# Fitting a helical minibinder to a Clostridium DUF4158 protein

A polar protein surface is hard to grip, because water already satisfies its charges and hydrogen-bonding groups, and a binder must replace whatever it displaces. The site considered here, on a DUF4158 domain-containing protein from an unclassified Clostridium, poses this problem: it is mostly helical, with a few aromatic rings scattered among asparagines, glutamates and lysines.

Target sequence, possibly one domain of the protein: MIKDFNLNLRELQLVYNKSNEAKIGFAVLYKYLQNYGKFPESKEAVSEKSIEFIAKQLKIDGKTYLNYDFNSRNAFFHKEQIREELCFREYSKNDMESIKE

Starting minibinder, 80 residues: MFTIEELEGFKKEIEEKLTKEFFEKFEKKEGGEKADELNYYVWIADRAIRKLKRDLSNKKMEKDLIEALKQIEKMVKEFN

All structures and binding effects described here are predicted by computation, and none has been measured in a laboratory.

At the start, the binder's second helix meets target Y16, S19 and N20, while its third runs from the target's K18–S19 loop along the helix bearing N74, F77, E80, Q81 and E84. Each candidate is made from the baseline, the best design so far, and compared with it.

Candidate 1. In E30F/N39S, binder E30 on helix 2 has no lasting target contact beforehand, while N39 on helix 3 hydrogen-bonds to target K18. The pair is predicted to improve binding and becomes the baseline. S39 keeps the K18 bond and adds bonds to the backbone and side chain of target N17. The binder shifts, bringing its F23 against N17, though its Y40 and W43 lose touch with target E80. The shorter serine may allow a closer fit, but F30, despite making no steady contact, could also contribute.

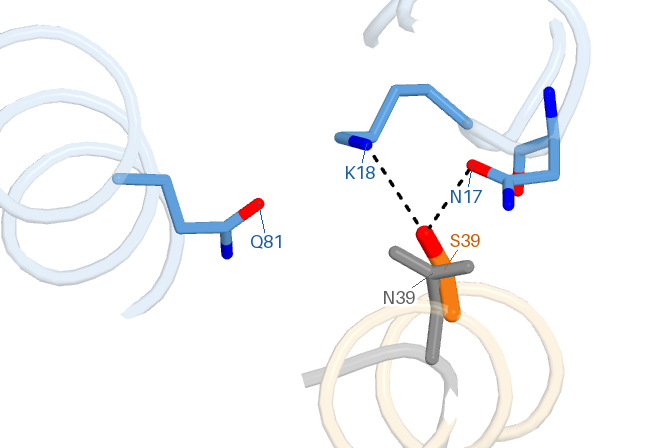
N39S beside target N17, K18 and Q81, with the old side chain in gray, the new one in orange and target residues in blue. The close-ups each come from a single predicted structure, whose polar contacts are dashed; the text counts only contacts that most of the models share.

Candidate 2. D36L replaces a helix 3 aspartate that hydrogen-bonds to target N74 and to both the backbone and side chain of S19. The calculation strongly disfavors it, and no reliable bound arrangement emerges. Leucine has a similar branched shape but no polar atoms in its side chain, so it probably leaves these target groups without a partner.

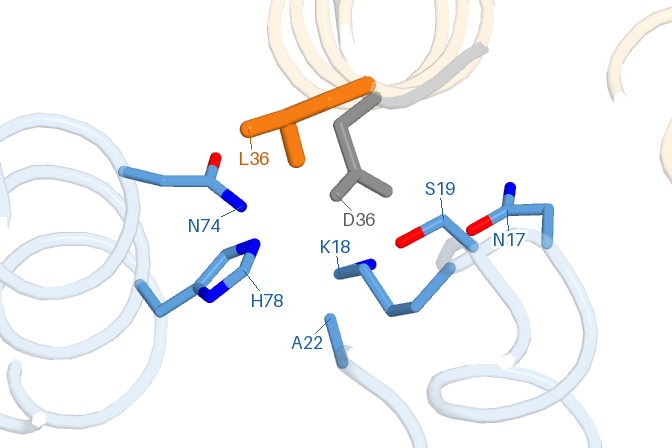
D36L laid onto the baseline's pose, near target S19, N74 and H78.

Candidate 3. E27V/S39Q alters binder E27, which rests on target S19 and bonds to the N20 backbone from helix 2, and S39, the partner of target N17 and K18. This candidate is predicted to bind far worse, and its placement is uncertain. Valine cannot supply the side-chain hydrogen bond, and glutamine may be too long for the serine's space; either could be responsible.

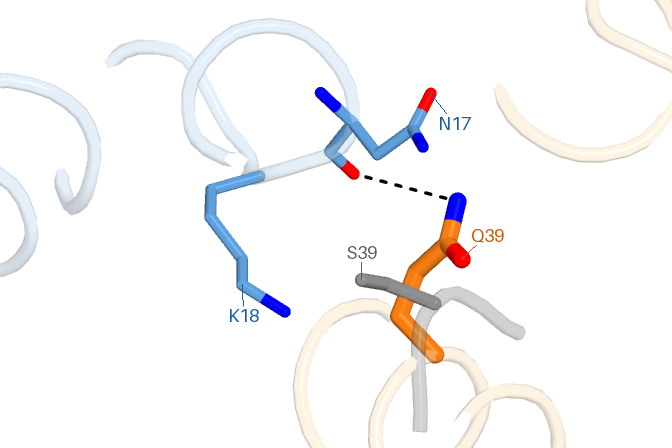
S39Q with target N17 and K18.

Candidate 4. F23N exchanges the helix 2 ring lying against target N17 for a small amide. The mutation is predicted to impair binding. N23 only grazes target Y16, binder S39 loses its hold on the N17 side chain, and binder R50 parts from target F88. The ring may help seat N17 beside the serine.

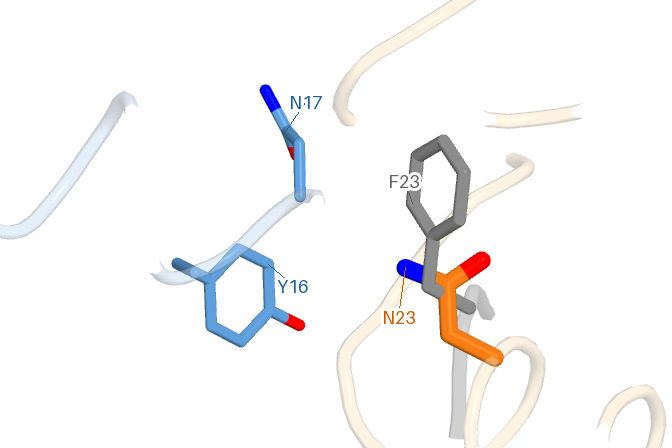
F23N with target Y16 and N17.

Candidate 5. D36E lengthens by one methylene the acidic side chain that bonds to target S19 and N74. It is favored by the calculation and carried forward. E36 keeps the S19 bonds and still lies against N74, but now hydrogen-bonds to target H78, while binder E33 takes up a bond to N74. Binder W43 regains target E80 and loses a bond to E85, and binder R47 loses its salt bridge to target E84. The longer reach plausibly lets the carboxylate link the target's loop and helix more comfortably.

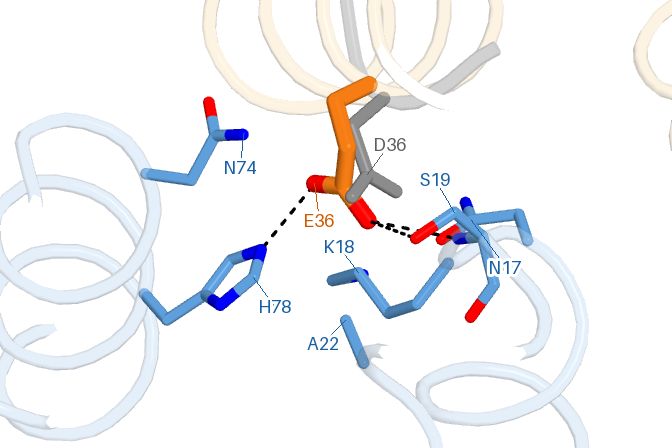
D36E among target S19, A22, N74 and H78.

Candidate 6. F23M puts a flexible hydrophobic chain in place of the ring that touches target N17. Predicted binding is far worse. M23 still touches N17, while binder W43 leaves target E80 and binder R47 recovers its E84 salt bridge. These modest changes do not explain so large a loss, although the flat, rigid shape of phenylalanine may matter.

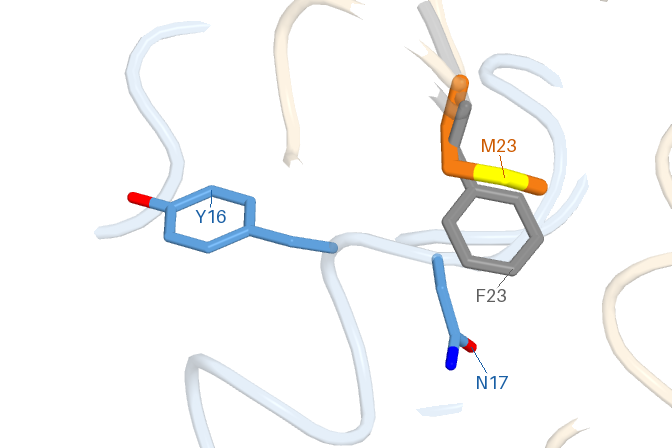
F23M beside target Y16 and N17.

Candidate 7. W43K/R50M changes two helix 3 residues. W43 lies against target E80 and Q81, and R50 forms a salt bridge with target E85 and touches F88, close to the like-charged R10. The pair is predicted to impair binding severely, leaving no dependable model of the complex. Losing the broad indole surface, the salt bridge or both could account for this.

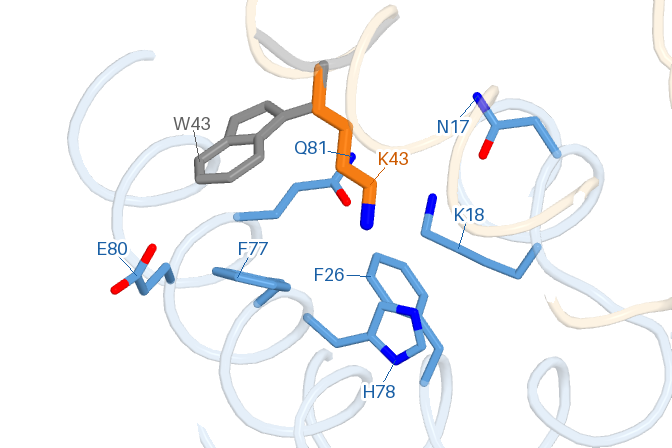
W43K laid onto the baseline's pose, near target F77, H78, E80 and Q81.

Candidate 8. I4L swaps isomers at a helix 1 position with no persistent target contact. Predicted binding is essentially unchanged, and the baseline stays. L4 likewise makes no steady contact, as expected for a conservative change outside the interface. Elsewhere, binder W43 gains target F77 and binder E33 loses its bond to target N74.

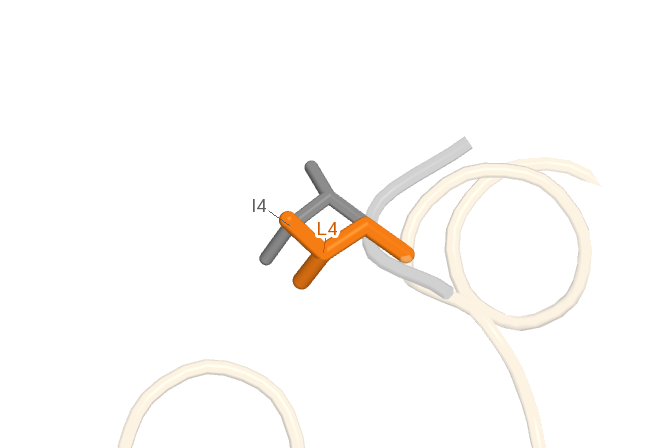
I4L, with no target residue close enough to draw.

Candidate 9. F23Y/W43R adds a hydroxyl to the ring against target N17 and replaces the indole against target E80 and Q81. The calculation heavily disfavors the combination and cannot place the binder with confidence. A positive charge at position 43 might seem suited to the nearby glutamates, yet it may be a poor substitute for a large ring. As in candidate 7, the accompanying mutation prevents a firm assignment.

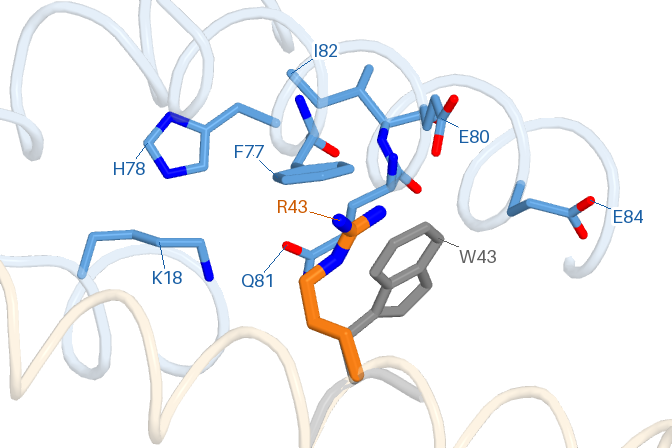
W43R laid onto the baseline's pose, near target F77, E80, Q81 and E84.

Candidate 10. E27Y installs an aromatic ring where glutamate contacts target S19 and N20 and bonds to the N20 backbone. The result is predicted to bind much worse. Y27 still touches S19 and hydrogen-bonds to target E21, but it gives up N20, and binder E33 loses its bond to target N74. The N20 backbone bond appears to be worth more than the new contact.

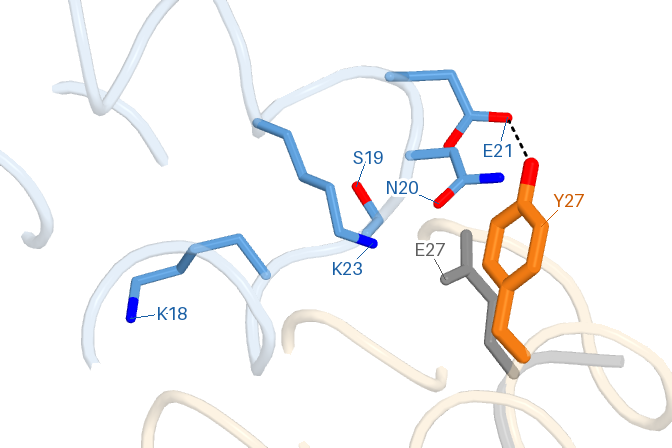
E27Y with target S19, N20 and E21.

Candidate 11. S39A/K51R removes the hydroxyl that bonds to target N17 and K18, and changes the helix 3 lysine paired with target E84. A large loss of binding is predicted, with no trustworthy geometry for the complex. Because arginine preserves the charge, the missing hydroxyl is the likelier cause, though it is not tested alone.

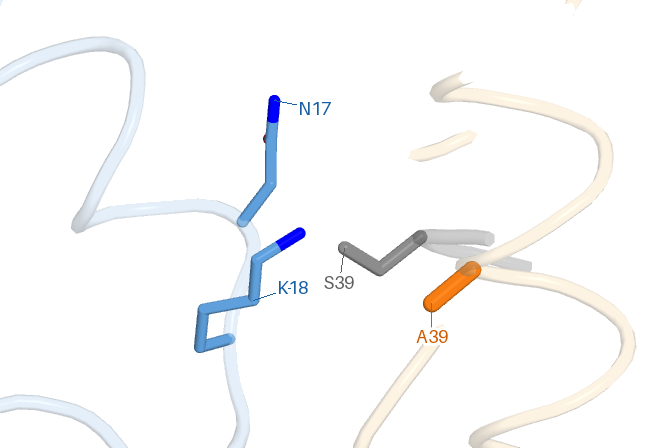
S39A beside target N17 and K18.

Candidate 12. A35T enlarges a helix 3 alanine that just brushes target N17. The candidate is predicted to bind better and becomes the baseline. T35 lightly touches target N17, K18 and S19 without a new hydrogen bond to them. It may fill a little space beside the loop, but such faint contacts offer only a partial explanation.

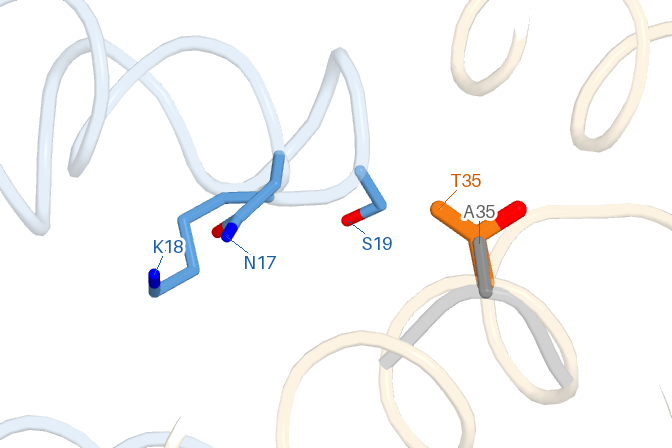
A35T with target N17, K18 and S19.

Candidate 13. E27Q removes the charge from the side chain that meets target S19 and N20, while keeping its shape. The calculation shows no real preference, so E27 stays. Q27 preserves those contacts, including the N20 backbone bond, and adds a bond to target E21. Hydrogen bonding to N20 therefore seems more important here than negative charge.

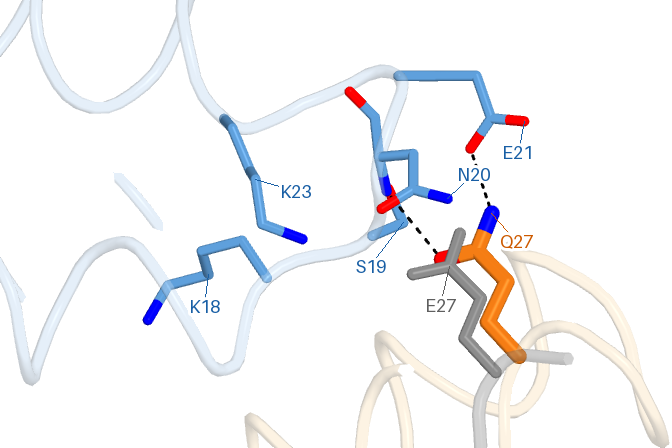
E27Q beside target S19, N20 and E21.

Candidate 14. E27A/E36Q truncates the partner of the target's N20 backbone and neutralizes the glutamate bonded to target S19 and H78. Together the mutations are predicted to impair binding greatly, and no well-defined complex results. Alanine cannot reach N20 as glutamate does, and an amide may suit the S19 and H78 partners less well than a carboxylate. The two effects cannot be separated.

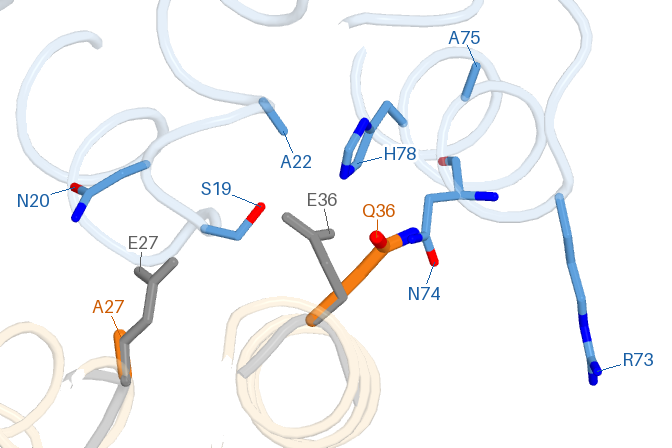
E27A/E36Q laid onto the baseline's pose, near target S19, N20, N74 and H78.

Candidate 15. E27N/Y40R shortens the side chain at target S19 and N20 and replaces the helix 3 tyrosine resting on target F77. Binding is predicted to stay about level, and neither mutation is kept. N27 retains the N20 backbone bond, while R40 lies against F77 and bonds to target N74. Binder W43 trades target E80 for L14 and E85, and binder R47 regains its E84 salt bridge. Both replacements seem to preserve the main contacts, though opposing effects could be cancelling.

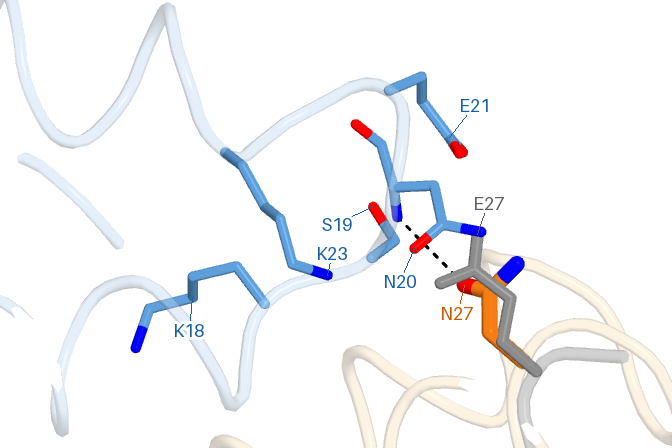
E27N with target S19, N20 and E21.

Candidate 16. Y40K/R47E replaces the ring on target F77 and reverses the charge of the helix 3 arginine lying against target E84. The calculation disfavors this candidate. K40 still touches F77, but E47 puts negative charge beside E84, and binder D46 loses its salt bridge to target R10. Repulsion is a plausible cause, although the lysine may share responsibility.

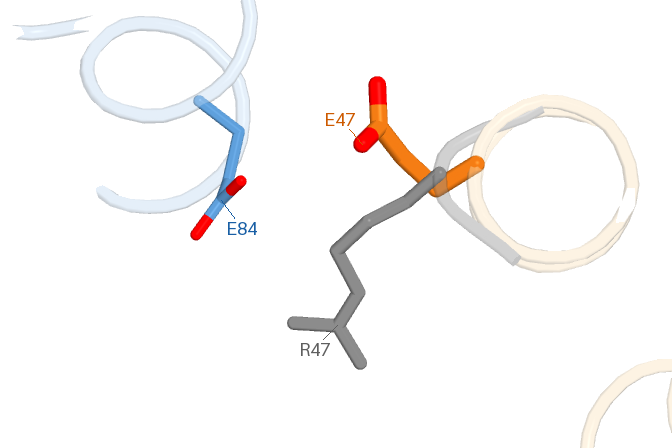
R47E beside target E84.

The best design overall is candidate 12, which carries E30F/A35T/D36E/N39S. It is predicted to bind far better than the starting design, and its interface is modelled with confidence.

Final sequence: MFTIEELEGFKKEIEEKLTKEFFEKFEKKFGGEKTEELSYYVWIADRAIRKLKRDLSNKKMEKDLIEALKQIEKMVKEFN

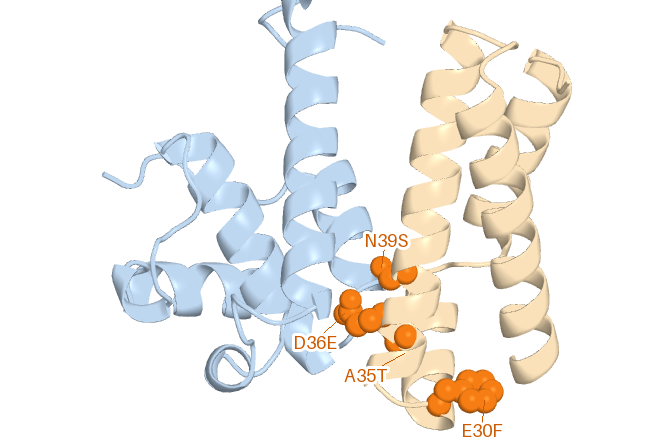
The final complex, with the target in pale blue, the binder in pale orange and the side chains of E30F/A35T/D36E/N39S as orange spheres.

The predictions favor a binder that offers well-placed hydrogen-bonding groups to the target's N17–N20 stretch. On the binder, that means glutamate at position 36 to span target S19 and H78, serine at 39 for N17 and K18, and a polar group at 27 that reaches the N20 backbone, where glutamine serves as well as glutamate. Beside these, threonine is preferred to alanine at 35, and phenylalanine to asparagine or methionine at 23.

Along the rest of helix 3, the evidence comes from paired mutations and is less certain. The favored design covers target F77 with a large side chain at position 40, lays tryptophan 43 against target E80 and Q81, and faces target E84 and E85 with positive residues at 47, 50 and 51. The calculations argue against nonpolar replacements at 27, 36 and 39, a bulky ring at 27 and loss of the ring at 23. More tentatively, they disfavor a basic residue in place of the tryptophan or an acidic one opposite target E84.